Substitutions in an antibody Fv against an ASCH domain-containing protein

The target is an ASCH domain-containing protein from Hyphomicrobiales.

Target sequence: MATVDTFFIQPFRTHRKRLVPGQRVLAKTKHHALRDGERLGRTAEGLAVIHVSADDETGEVSALDVLARHGLIPEEFEEQIRAL

Starting Fv, numbered sequentially along each chain: VH: QVQLVQSGAEVKKPGASVKVSCKASGYTFTDHNIHWVRQAPGQGLEWVGWINPGVGQTFYAQKFRGRVTMTRDTSISTAYMELSRLRSDDTAVYYCAREIVSEYSLSSYLDPWGRGTLVTVSS VL: QAVLTQPPSVSGAPGQRVTISCTGSSSFNLRGKDVHWYQQLPGTAPKLLIYENNKRPSGVPDRFSGSKSGTSASLAITGLQAEDEADYYCQSSSFITQRTVFGGGTQLTVL

Predicted complex (target, then binder):
Amino acid sequence: MATVDTFFIQPFRTHRKRLVPGQRVLAKTKHHALRDGERLGRTAEGLAVIHVSADDETGEVSALDVLARHGLIPEEFEEQIRAL
Amino acid sequence: QVQLVQSGAEVKKPGASVKVSCKASGYTFTDHNIHWVRQAPGQGLEWVGWINPGVGQTFYAQKFRGRVTMTRDTSISTAYMELSRLRSDDTAVYYCAREIVSEYSLSSYLDPWGRGTLVTVSS
Amino acid sequence: QAVLTQPPSVSGAPGQRVTISCTGSSSFNLRGKDVHWYQQLPGTAPKLLIYENNKRPSGVPDRFSGSKSGTSASLAITGLQAEDEADYYCQSSSFITQRTVFGGGTQLTVL
């Protein structure tokens, strides 16, 4: 049983008065995720930096951290976090 | 018109590798992940993974990690899936499909699909 | 085995209504997630049938409908026709964990 850590940057943009997701970017490390998230967050309408730990064999999530939030974050995103 | 055109059928021996291609047209190739999904004869759909063709980042289903490599060539709008150390139970039709991320619900679905590439692994 | 549970087969006579269920598991919970449906006619690639629980792409007849309640989803086909004989798959994804999962598929037979 091994845990896999994934770090990603999720941008959001406004479309028809709702926040919609842009294309996510994987980061190699927590440091890269925070650095690149801070840089991109200065120009994004919304952006989240996320760390997910999951079991390598089952895919079961053992930990989730939203490392940073910039700007506006859609409620649907927060709902999916809570449903884990 | 959005299309995904896949390479032709392959016959391989156990232990070999296969590389399947998927050429995209009718949309901006780098704006959407490409998923690979396989279907063994008489069986259901099995997700293999995806590639982000904009940056080349990949995510593989656990079952295939260590044997699958997904790549792309943005100059020809083409995604590739390579599967190594083939076994007879890798015999399947391999589909590529374009990911659509829902603007309103943060979900993703696949549209369109390629027509599939049959890979047969036999002695 | 498939991550989402579907009945292996369903059948109905022409003109009847059939439903196909799709339920999650402990390893992939459908709460807070959308379900999408694909039709696979014999010898062809899957084709998007229903997306975001209940939406139809252009060209899909309104006799196909989808619904979602809590941890399960359902595809309904009314006015059943011979050309509906196909395999049907539900699919979901976790935006957070980046996983995409399918149901085991349901073979629909028109009697």

All structures and binding outcomes described here are computed predictions, not measurements.

The first candidate carries light-chain F95W in CDR-L3, where the phenylalanine lies against target Q10, P21, R24 and F77 and its backbone hydrogen-bonds to R24. The predicted effect on binding is strongly positive. W95 keeps target F77, trades the other partners for F8, I50 and I81, and hydrogen-bonds to Q80. Its larger ring probably suits this hydrophobic patch better, while also offering an NH donor. This candidate becomes the parent, the design on which further substitutions are made and judged.

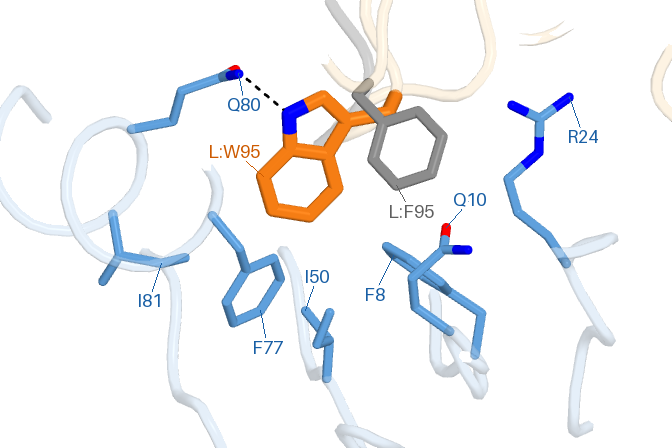
Light-chain F95W, with the old side chain in gray, the new one in orange, and target residues including F8, I50, F77, Q80 and I81 in blue. These views use one predicted model apiece and draw its polar contacts as dashes; some don't hold up in repeat predictions, and the text doesn't count them.

Heavy-chain V101I alters a CDR-H3 valine that rests on target P21. The computed verdict is beneficial. I101 still touches P21, and the backbone of heavy-chain T30 gains a hydrogen bond to target Q23. The extra carbon may settle the loops more favorably against this surface. The substitution is kept.

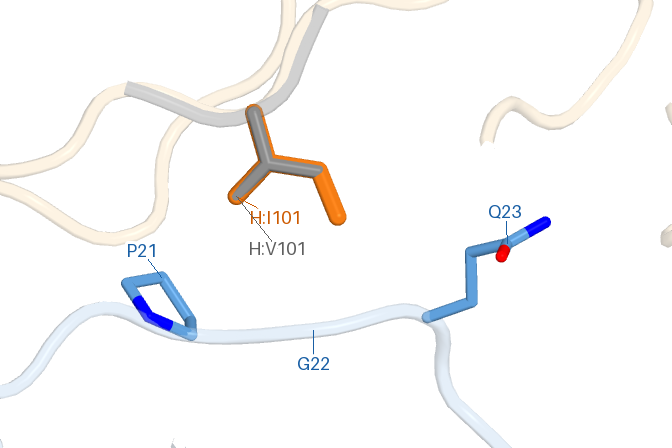
Heavy-chain V101I beside target P21, G22 and Q23.

Light-chain G32R replaces a CDR-L1 glycine that has no lasting contact with the target. The modelled interaction gains strength over the parent. R32 reaches target A83 on a helix. Since alanine is uncharged, the benefit plausibly comes from added packing by the long side chain. R32 is carried forward.

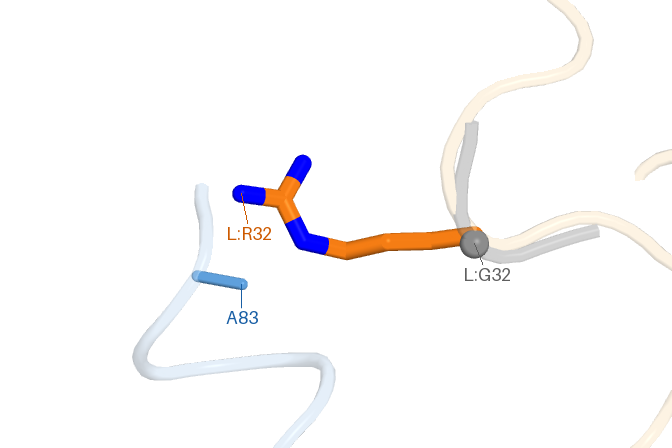
Light-chain G32R beside target A83.

Light-chain W95F restores phenylalanine where the tryptophan contacts target F8, I50, F77 and I81 and hydrogen-bonds to Q80. Judged against the parent, the predicted effect is a reduction in binding. F95 touches only F77 and Q80 and cannot form the side-chain hydrogen bond, which supports the idea that the smaller ring underfills this site. The parent retains W95.

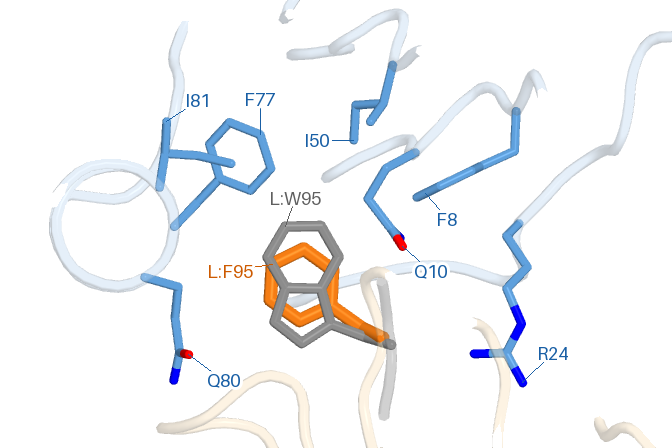
Light-chain W95F among target F8, I50, F77, Q80 and I81.

Heavy-chain N33W changes a CDR-H1 asparagine that hydrogen-bonds to target Q23. Engagement with the target is expected to fade sharply. W33 leans on target R24, and both position 33 and heavy-chain N52 lose their hydrogen bonds to Q23, although the backbone of heavy-chain D31 gains one. A bulky ring seems to disrupt this compact polar arrangement, and the candidate is set aside.

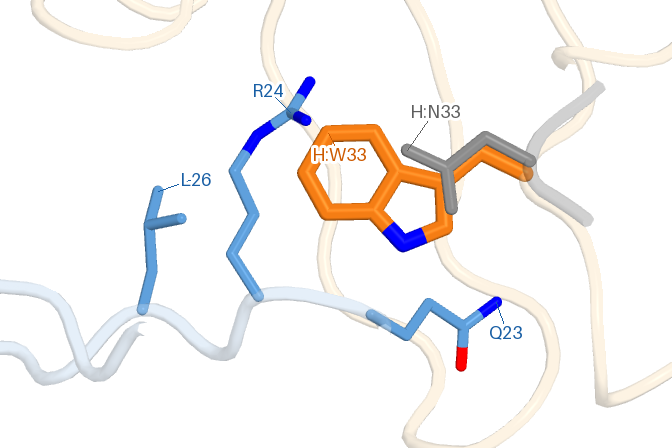
Heavy-chain N33W near target Q23, R24 and L26.

Next comes light-chain T97Y, at a CDR-L3 threonine that touches G59 in a target loop. Predicted binding is greatly diminished. Y97 contacts both G59 and V61, while heavy-chain L106 loses target Q10. These small changes do not explain so large a penalty, though the ring may be hard to fit without shifting the loops. T97 stays.

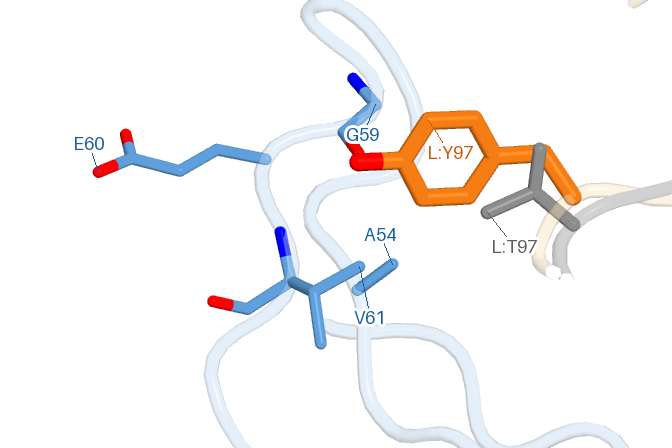
Light-chain T97Y near target A54, G59, E60 and V61.

Light-chain I96E puts a charge in CDR-L3, where isoleucine contacts target V52, L64 and L84. The computed effect on binding is positive. E96 keeps only L64, neighboring W95 exchanges target I50 for L64, and heavy-chain E103 gains a hydrogen bond to target H15. Glutamate is an unusual partner for hydrophobic residues and forms no salt bridge here, so the gain may be indirect. E96 joins the parent.

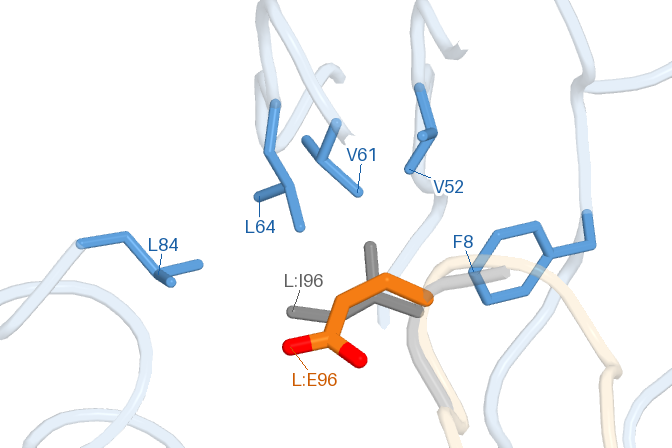
Light-chain I96E among target F8, V52, V61, L64 and L84.

Heavy-chain N33D gives an acidic side chain to the position that hydrogen-bonds to target Q23. The prediction rates it inconsequential. D33 preserves that bond, and both it and heavy-chain E99 form salt bridges with target R24, while heavy-chain N52 loses its bond to Q23. Because N33W also broke the N52 bond, its penalty more likely reflects bulk or the loss of the bond from position 33 itself. The parent keeps N33.

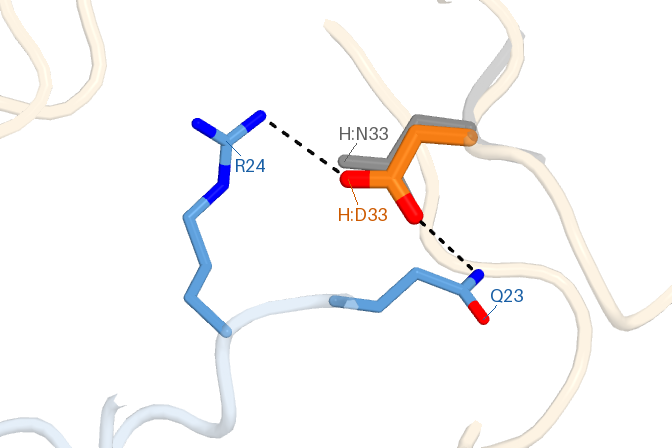
Heavy-chain N33D beside target Q23 and R24.

Heavy-chain Q57D shortens a CDR-H2 residue that lies against target V25 and L26 and hydrogen-bonds to the L26 backbone. The modelled interaction keeps about the strength of the parent. D57 gives up V25 but holds both interactions with L26, which may be the more important partner. The substitution is not adopted.

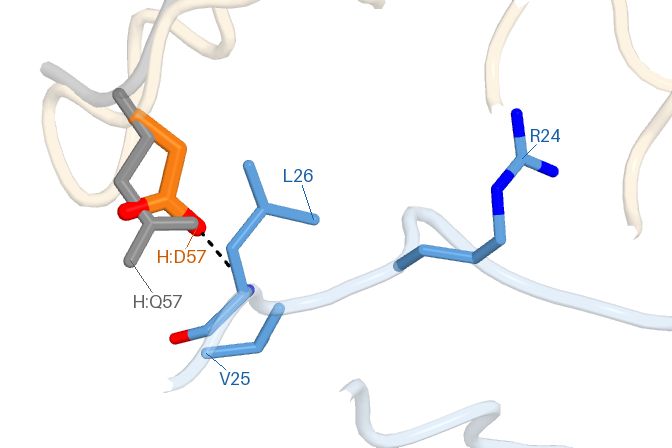
Heavy-chain Q57D beside target R24, V25 and L26.

Heavy-chain Y104D replaces a CDR-H3 tyrosine resting against target R18. Relative to the parent, the predicted effect is neutral. D104 forms a salt bridge with R18, perhaps only repaying the lost ring contact and the cost of stripping water from the charges. Y104 remains.

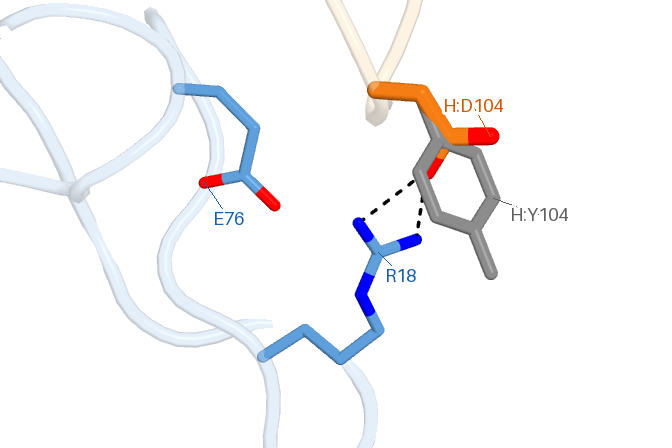
Heavy-chain Y104D near target R18 and E76.

Heavy-chain N52R lengthens a CDR-H2 side chain that hydrogen-bonds to target Q23. Engagement is predicted to weaken. R52 lies against Q23 and bonds instead to the target R24 backbone. Heavy-chain T30 also loses its bond to Q23, and heavy-chain Q57 loses target V25. The long arginine probably unsettles its neighbors, and the parent is unchanged.

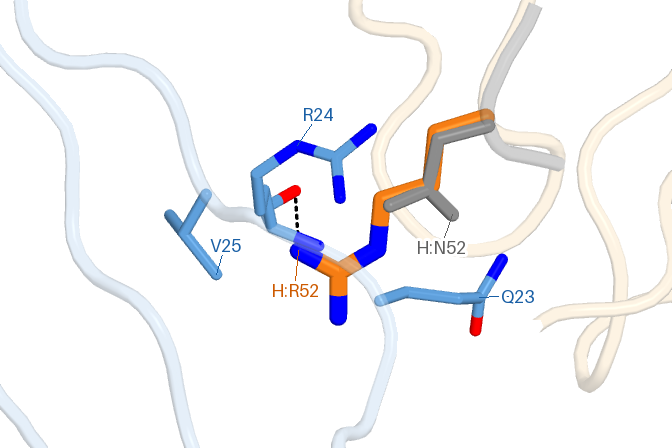
Heavy-chain N52R beside target Q23, R24 and V25.

Here heavy-chain Y104R is examined, again replacing the tyrosine against target R18. Computed binding is essentially unaffected. R104 still contacts R18, despite bringing like charges together. With aromatic, acidic and basic residues all faring alike, this position appears to contribute little selectivity. The tyrosine is retained.

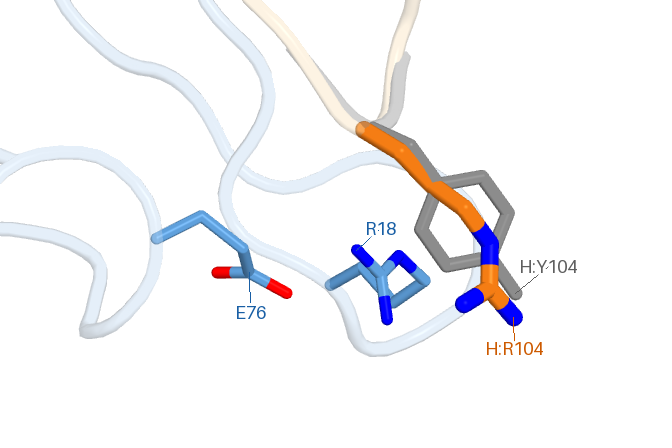
Heavy-chain Y104R near target R18 and E76.

Heavy-chain E103K reverses the charge of a CDR-H3 residue that hydrogen-bonds to target H15 and touches V20. The expected effect on binding is neutral. K103 maintains both interactions and adds packing against H15, but approaches the positive target R16. Histidine can donate or accept a hydrogen bond, which may explain why either long side chain serves. E103 stays in the parent.

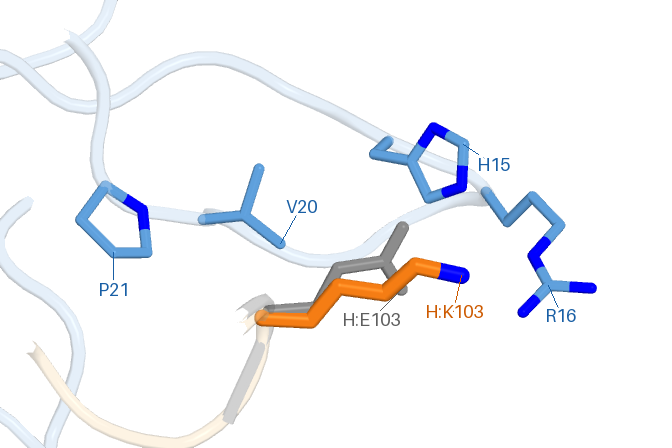
Heavy-chain E103K among target H15, R16, V20 and P21.

Heavy-chain T30S removes a methyl group from a CDR-H1 residue whose backbone hydrogen-bonds to target Q23. The computed verdict is that it makes little difference. S30 forms the same bond, presumably because a backbone interaction has no need of the methyl group. The substitution is not carried forward.

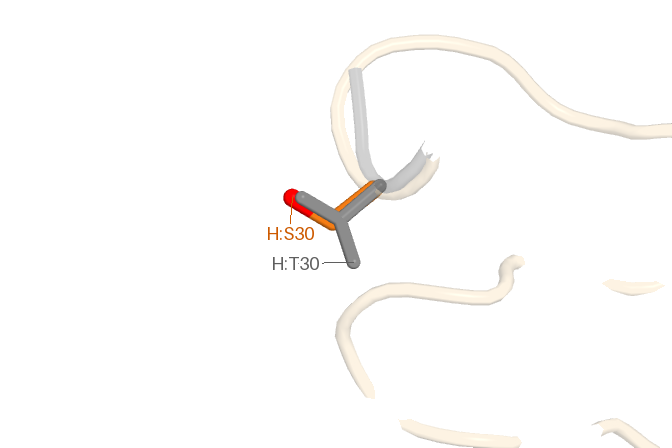
Heavy-chain T30S, with no target residue close enough to be drawn.

Light-chain S27Y enlarges a CDR-L1 serine that only grazes target T58 and E60. The predicted interaction stays about as strong as the parent's. Y27 settles against both residues, but light-chain W95 loses its hydrogen bond to target Q80, so gain and loss may cancel. S27 is kept.

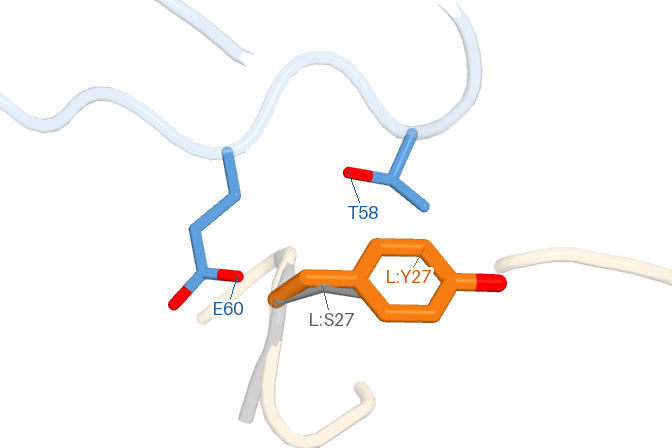
Light-chain S27Y beside target T58 and E60.

The best design overall combines heavy-chain V101I with light-chain G32R/F95W/I96E, and it is predicted to bind far better than the starting Fv.

Final sequence: VH: QVQLVQSGAEVKKPGASVKVSCKASGYTFTDHNIHWVRQAPGQGLEWVGWINPGVGQTFYAQKFRGRVTMTRDTSISTAYMELSRLRSDDTAVYYCAREIISEYSLSSYLDPWGRGTLVTVSS VL: QAVLTQPPSVSGAPGQRVTISCTGSSSFNLRRKDVHWYQQLPGTAPKLLIYENNKRPSGVPDRFSGSKSGTSASLAITGLQAEDEADYYCQSSSWETQRTVFGGGTQLTVL

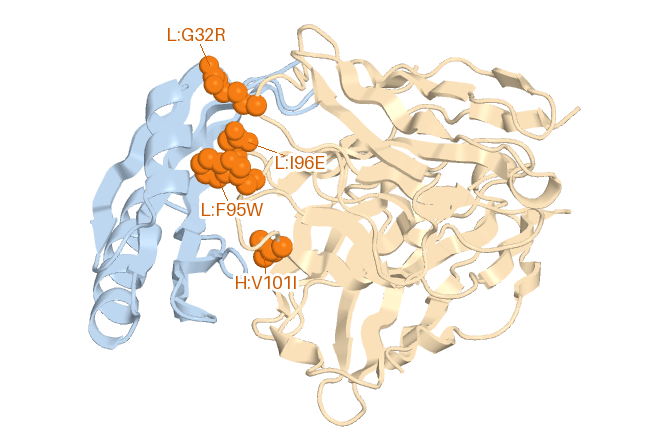
The whole final complex, with the target in pale blue, the binder in pale orange, and side chains that differ from the start as orange spheres.

Against this target, the predictions favor above all a tryptophan at light-chain 95, covering target F8, L64, F77 and I81 and hydrogen-bonding to Q80. They also favor isoleucine at heavy-chain 101 against target P21, G22 and Q23, and arginine at light-chain 32 reaching target A83. Glutamate is preferred to isoleucine at light-chain 96, for reasons the contacts leave unclear. Around target Q23, they favor small hydrogen-bonding side chains: asparagine or aspartate at heavy-chain 33 and asparagine at heavy-chain 52.

The modelled interface also includes heavy-chain W50 on target L26, heavy-chain L106 on target Q10, P21 and F77, and salt bridges from heavy-chain R65 and light-chain R99 to target D56, although no candidate varies these residues. Heavy-chain 30, 57, 103 and 104 and light-chain 27 tolerate the substitutions tried, and a new salt bridge or extra contact does not by itself ensure better predicted binding. What the predictions disfavor is a smaller ring at light-chain 95, and bulky replacements at heavy-chain 33, heavy-chain 52 or light-chain 97.